Tuning a nanobody against an archaeal helix-turn-helix protein

The target is an IclR-type helix-turn-helix domain-containing protein from a Candidatus Aenigmatarchaeota archaeon. The site is a patch of mostly hydrophobic strand and loop residues, bordered by charged side chains. The binder is a 119-residue nanobody.

Target sequence: MEKSKRPSFYKNTSENVLKIFDVLKKARDEDGSYLTVSEISRRSGLHRWTVSRTIDMYMSQFLDVVMPEELEHVGVKIKLVRLSDPGIKKDAVLRSIRIKI

Starting nanobody: QVQLQESGGGLVQAGGSLRLSCAASGITYKIQYMAWYRQTPGKQRERIAIIISSGEAYYVDSVKGRFTISRDDAKNTMYLQMNSLIPEDTAVYYCNLFVSSRDYSALFWGRGTQVTVSS

The two are predicted to dock like this:
């Protein structure tokens, strides 16, 4: 039987993506809300750094991201995120992770 | 149709205060954020304050501590309290809002209100 892929790295990334996807899917289905990274962090239980990195590295093609122009001298980016299409399936997102890993 | 109406601008002496209002009508969508911009003649419009749906507010350094943005969701109205005004605050002030629903999102702009701070 063929040896399995490196499951610990793929498993952790997939778990993070699924937690974020579930939060975004629920918000999109309820009222079309955009969420901040902080709100996704709170709802998913993931640290804000993990949410931001996972979104940017693995989920960006599936997301509609609104970043109001960074306020001069504030230094904080405001990023509002939702699934780009309410019909996006969890499996499509997971398949894209496997290609990138 | 969404309409934005700014009010509260005018002439004030340096050190004075003004309160700007932006009333939104025709809103049938969730307001994701509201913002104030200002523009002087010959320069690009600059965003100076933003308040998001959570109530968190953010400011550029030049107004931080002097200006306060707030929102009244029951009235779909945003406010900018402007204290300790200086001549450099002279500009046309615009309100801006970003709205969304399941299948829609859009930015809307007000027509602007003049603020003039004399020395």
């Amino acid at each position: 039987m063929e040896k399995s892929k490196r499951p610990s790295f793929y498993k952790n990334t997939s778990e993070n993506v699924l937690k974020i996807f579930d939060v975004l899917k629920k918000a999109r289905d309820e009222d079309g809300s955009y969420l901040t990274v902080s709100e996704i962090s709170r709802r998913s239980g993931l640290h804000r750094w993990t949410v931001s990195r996972t979104i940017d590295m693995y989920m960006s093609q599936f997301l509609d991201v609104v970043m109001p122009e960074e306020l001069e001298h504030v230094g904080v980016k405001i990023k509002l995120v939702r699934l780009s299409d309410p019909g996006i399936k969890k499996d499509a997102v997971l398949r894209s992770i496997r290609i990138k890993i | 149709q969404v309409q934005l109406q700014e009010s509260g601008g005018g002439l004030v002496q340096a050190g004075g205060s003004l309160r700007l209002s932006c009333a939104a009508s025709g809103i049938t969508y969730k307001i994701q954020y509201m913002a104030w911009y200002r523009q002087t003649p010959g320069k690009q419009r600059e965003r100076i304050a933003i308040i998001i749906s959570s109530g968190e507010a953010y400011y550029v350094d030049s107004v931080k501590g002097r200006f306060t943005i707030s929102r009244d969701d029951a009235k779909n109205t945003m406010y900018l309290q402007m204290n300790s005004l200086i001549p450099e605050d002279t500009a046309v002030y615009y309100c801006n809002l970003f709205v969304s629903s399941r299948d829609y999102s859009a930015l809307f702009w007000g027509r602007g209100t003049q603020v003039t701070v004399s020395s």

Every structure and outcome here is computed, and none has been checked by experiment. Each mutant is built from and compared with the reference, meaning the best design so far. Swaps are always in the nanobody, whose binding loops are CDR1, CDR2 and CDR3.

Q32F + Y33V changes CDR1, where Q32 rests on target Y34, and Y33 on target P68 and L80. The pair seems to hurt predicted binding. The mutant has no reliable modeled placement, but valine may be too short to replace the tyrosine ring.

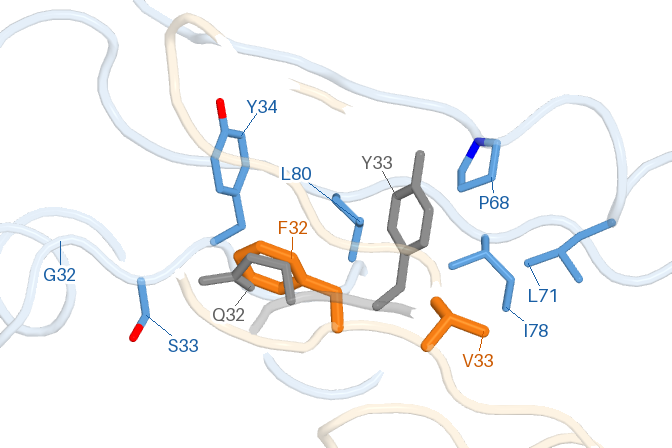
Q32F + Y33V near target Y34, P68 and L80, with old side chains gray, new ones orange and target residues blue. In every panel, a dashed line is a polar contact in that particular model; some don't hold up in repeat predictions, and the text doesn't count them.

In I50T + A57T + Y104T + L107F, CDR2's I50 starts against target P68 and L71, CDR3's Y104 grazes target R82, and the other two have no steady partner. What this set does, basically, is boost predicted binding, and it becomes the reference. The nanobody shifts: T50 meets target I78, F107 covers target V66 and P68, and T57 and T104 make no lasting contact. Framework Y37 gains a hydrogen bond to the backbone of target E69, while R47 lets go of target P68 and R102 loses its salt bridge to target D29. A new ring on a hydrophobic patch plausibly helps, though no swap can claim the gain alone.

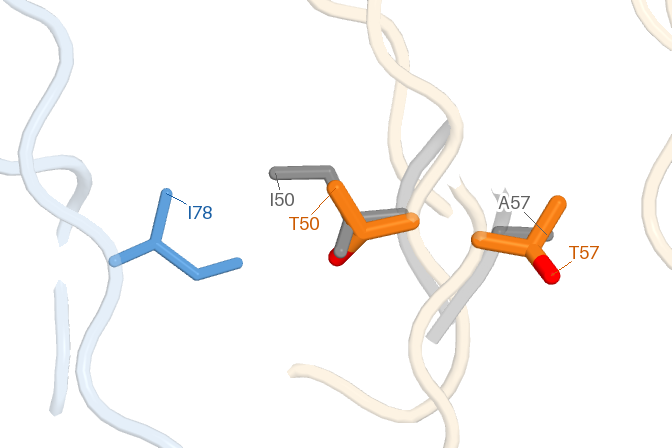
I50T + A57T near target I78, with the old binder laid onto the new pose.

Y33Q + F107P replaces two rings that share target P68, with Y33 also reaching target L80 and F107 target V66. Now, when it comes to this pair, predicted binding gets much worse. No dependable pose emerges. Both swaps remove hydrophobic surface, and proline may also distort CDR3.

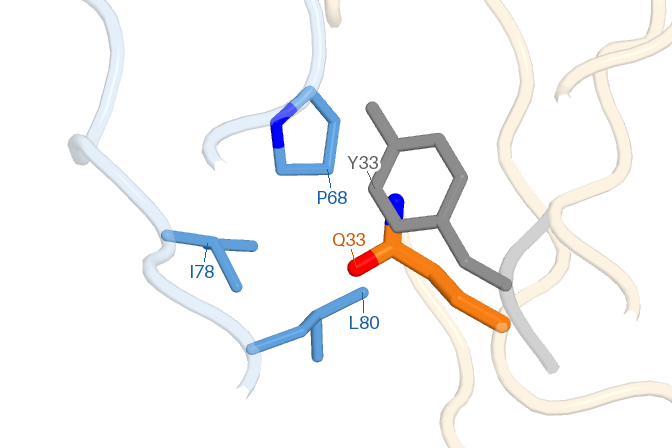
Y33Q beside target P68, I78 and L80.

In K30R + Y58F + F98G + R102F, the original K30 bonds with target D31 and S33, Y58 lies on target V76 and I78, F98 covers target Y34, V66 and L80, and R102 skims target R28 and R82. If these swaps are made, binding is expected to be far poorer. The placement is uncertain, but glycine could leave a hollow where the F98 ring sat.

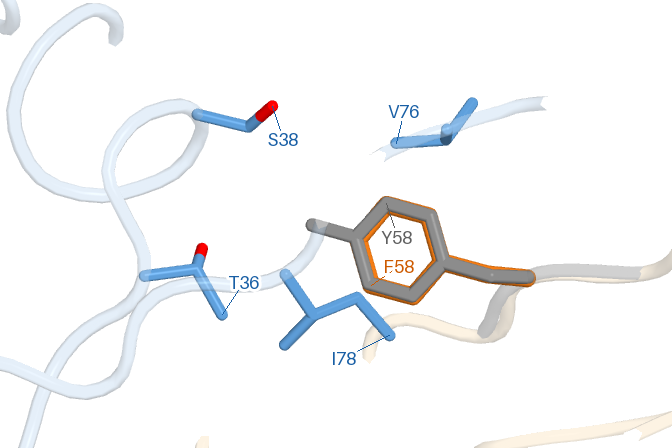
Y58F near target V76 and I78, with the mutant laid onto the reference pose.

Q32L + F98M alters two neighbors of target Y34. Q32 hydrogen-bonds to the target backbone at G32 and Y34, and F98 also leans on target V66 and L80. The pair is likely a large setback for modeled binding. Its new contacts are unclear, although leucine's side chain cannot form those hydrogen bonds, and flexible methionine may replace a flat ring poorly.

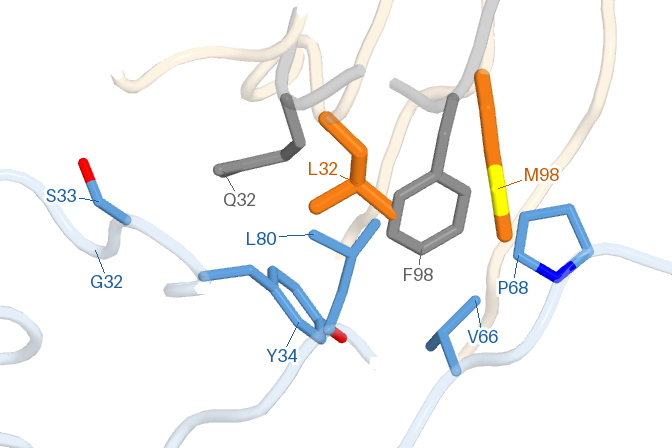
Q32L + F98M among target G32, Y34, V66 and L80.

Y33W + R102G + S105T + F107L changes both rings on target P68, along with R102, which brushes target R28 and R82, and S105, which brushes target Y34. Think of it as a major downgrade to predicted binding. With no trustworthy pose, one guess is that enlarging one ring and removing the other spoils the fit.

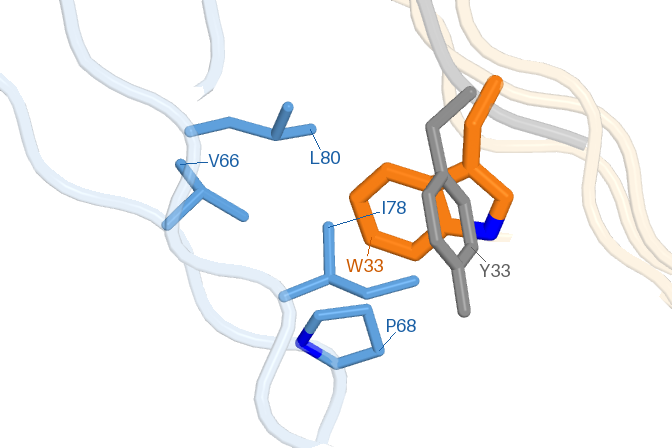
Y33W beside target V66, P68, I78 and L80.

Y33L + E56N involves Y33, on target P68 and L80, and CDR2's E56, which hydrogen-bonds to target T36 and forms a salt bridge with target R42, close to the negative target E39. The combination seems to weaken predicted binding. The modeled complex is unreliable, but losing the ring and the salt bridge may outweigh any relief from charge repulsion.

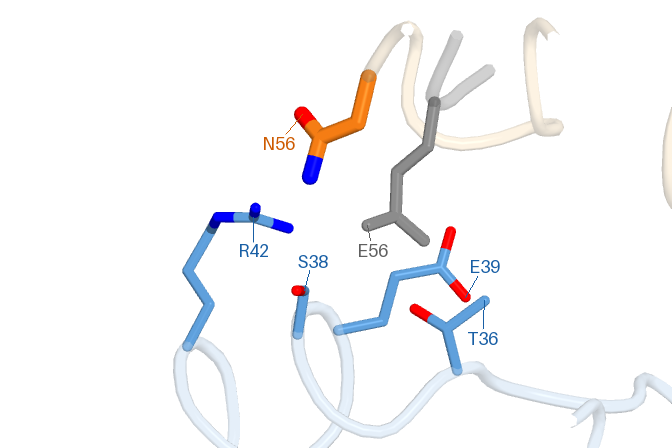
E56N near target T36, E39 and R42.

In Y33L + S54K + F98I + S100M, the outgoing rings share target L80, S54 touches target E39, and S100 grazes target Y34 and R82. What these swaps do, basically, is sharply reduce predicted binding. No clear pose results. Lysine might suit the nearby glutamate, but two smaller side chains probably cover the hydrophobic patch less well than two rings.

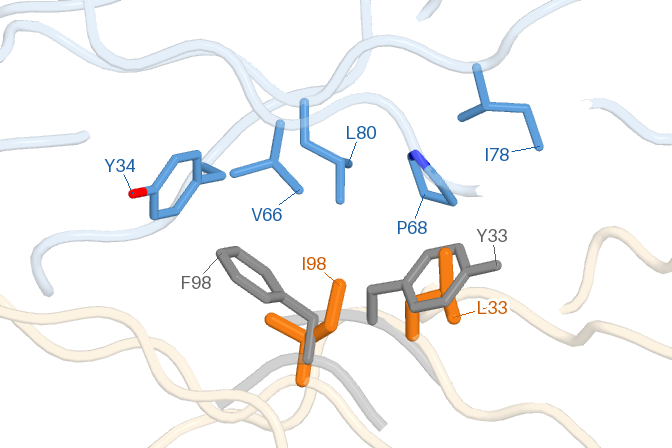
Y33L + F98I against target Y34, V66, P68 and L80.

Y29G + R102L pairs CDR1's Y29, which has no steady target contact, with R102, which only skims target R28 and R82. When it comes to this mutant, predicted binding gets better, and it takes over as the reference. Neither new residue holds a steady contact in this model, so the contacts do not explain the gain.

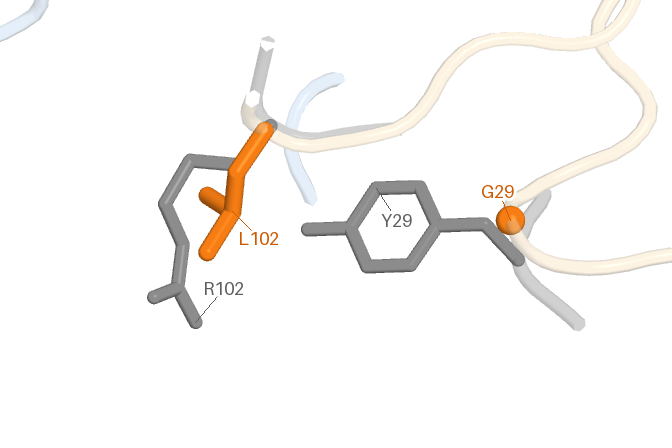
Y29G + R102L, with no target residue close enough to draw.

S100A removes a hydroxyl from a CDR3 serine that now rests on target Y34. If this swap is made, binding is expected to be better, so it joins the reference. Alanine sits against the same tyrosine, and its small nonpolar side chain may suit the ring better than serine does.

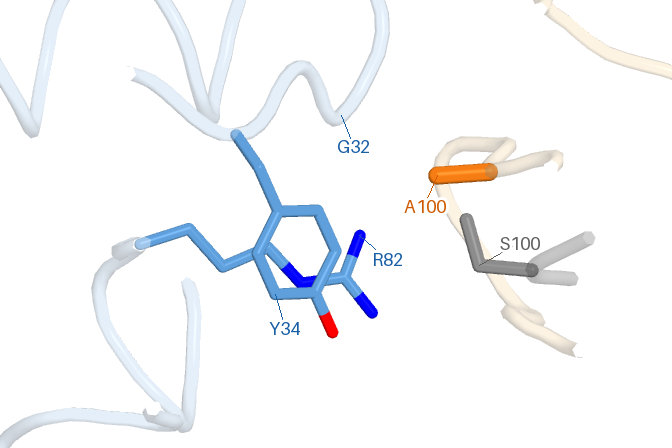
S100A near target G32, Y34 and R82.

Y33M + F98Y + S105L + F107M changes the three rings spread over target Y34, V66, P68 and L80, plus S105, which now hydrogen-bonds to target Y34. This is likely a severe setback for modeled binding. Its contacts cannot be read reliably. The methionines may pack less snugly, and Y98 could push a hydroxyl into nonpolar surroundings.

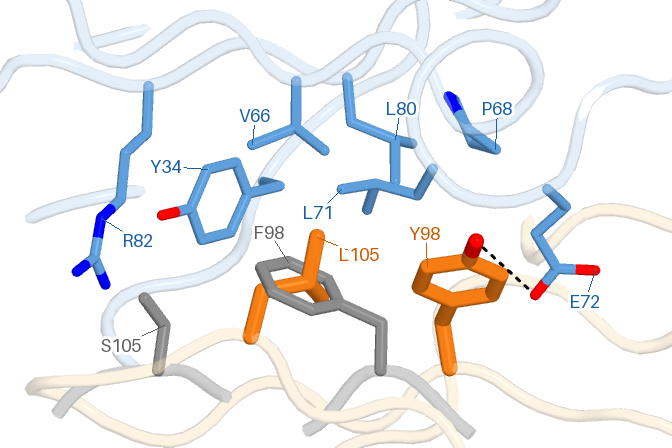
F98Y + S105L near target Y34, V66, L80 and R82.

Y58F, on its own, takes the hydroxyl off the CDR2 ring lying on target V76 and I78. Think of it as a neutral swap for predicted binding, with the reference keeping Y58. Phenylalanine still touches target V76 but no longer I78, suggesting that the hydroxyl and that second contact add little.

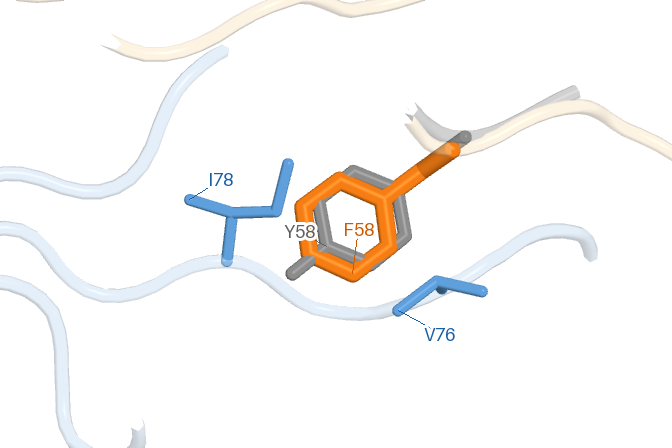
Y58F beside target V76 and I78.

In T50F + F98Y + L102F + S105A, T50 starts on target I78, and F98 and S105 both meet target Y34. L102 now touches target D31 and hydrogen-bonds through its own backbone to target R28. The set seems to hurt predicted binding badly. The pose is unresolved, though three larger side chains could crowd the interface while alanine gives up a hydrogen bond.

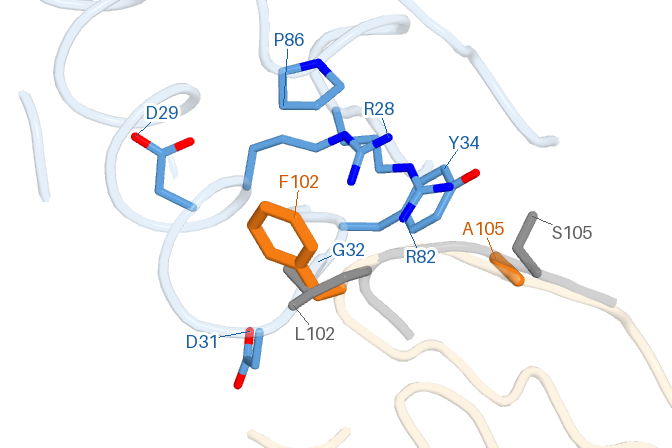
L102F + S105A near target R28, D31 and Y34, with the mutant laid onto the reference pose.

Y33W + Y58T + F98W + L102I alters the two rings on target L80, the ring on target V76 and I78, and the leucine on target D31. Basically, it cuts predicted binding steeply. No convincing placement appears. The tryptophans may be too bulky, and threonine too short to stand in for Y58.

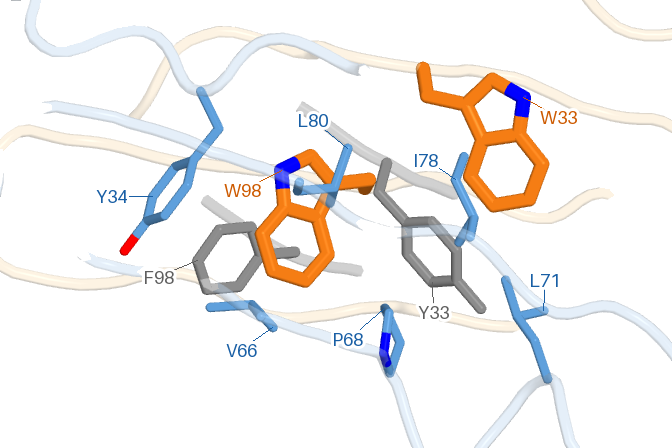
Y33W + F98W among target Y34, V66, P68 and L80.

A100Y + S101R changes adjacent CDR3 residues: A100 sits on target Y34, and the backbone of S101 hydrogen-bonds to target R82. When it comes to this pair, predicted binding gets far worse. The nanobody adopts a different pose, with Y100 on target Y34, V66, P68 and L80, and R101 without a steady partner. The new tyrosine may be competing for the patch that Y33, F98 and F107 cover in the reference, so extra contacts at one position need not improve the whole.

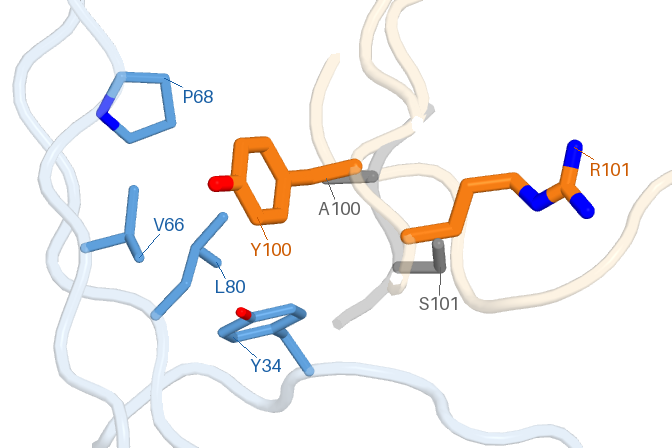
A100Y + S101R near target Y34, V66, P68 and L80, with the old binder laid onto the new pose.

K30H + Q32I replaces K30, which forms a salt bridge with target D31, and Q32, which touches target S33 and hydrogen-bonds to the backbone of target Y34. If both swaps are made, binding is expected to be much poorer. The new arrangement is uncertain, but CDR1 probably loses both polar links.

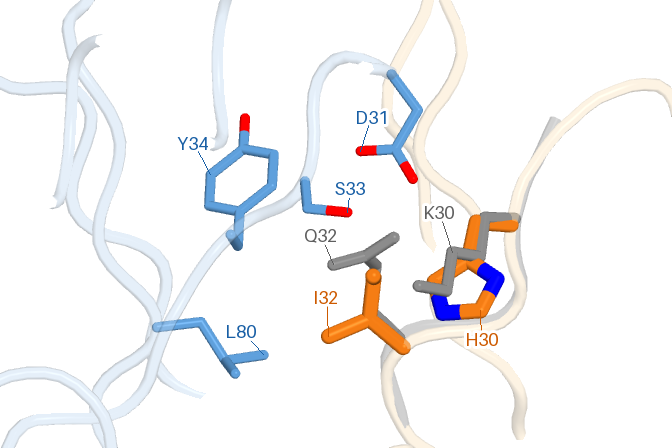
K30H + Q32I near target D31, S33 and Y34, with the mutant laid onto the reference pose.

The best design overall carries Y29G + I50T + A57T + S100A + R102L + Y104T + L107F. It is predicted to bind far better than the start, with moderate confidence in its modeled interface.

Final nanobody: QVQLQESGGGLVQAGGSLRLSCAASGITGKIQYMAWYRQTPGKQRERIATIISSGETYYVDSVKGRFTISRDDAKNTMYLQMNSLIPEDTAVYYCNLFVASLDTSAFFWGRGTQVTVSS

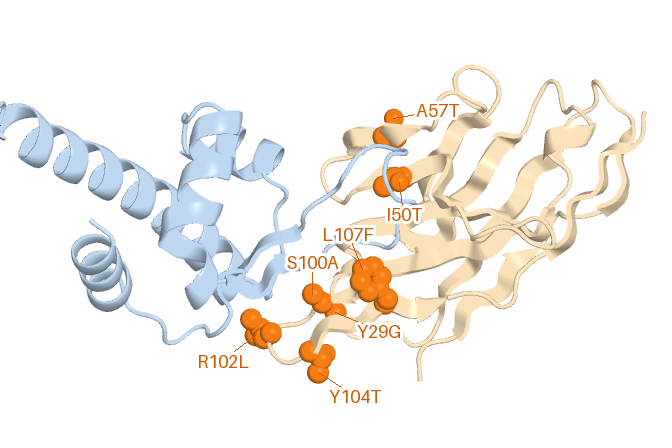
The final complex, with the target pale blue, the nanobody pale orange and the changed side chains as orange spheres.

The predictions favor a binder with an aromatic center, Y33, F98 and F107, over target Y34, V66, P68 and L80. Beside it they favor a small side chain at position 100, where alanine is the only gain traced to a single swap. T50 and Y58 extend the packing to target I78 and V76, and phenylalanine serves about as well at 58.

Around that center, the favored design matches the target's charges: K30 with target D31, E56 with target R42, and framework R45 and R47 with target E69 and E70. Hydrogen bonds from Q32, Y37, S105 and the CDR3 backbone complete the rim.

The predictions argue against bulky side chains at 100 and 101 together, hydrophobic replacements for Q32, and replacing Y33 or F98, whether with smaller residues or larger rings. Every mutant with such a change fares worse, but each carries several swaps, so the blame on any one position remains an inference.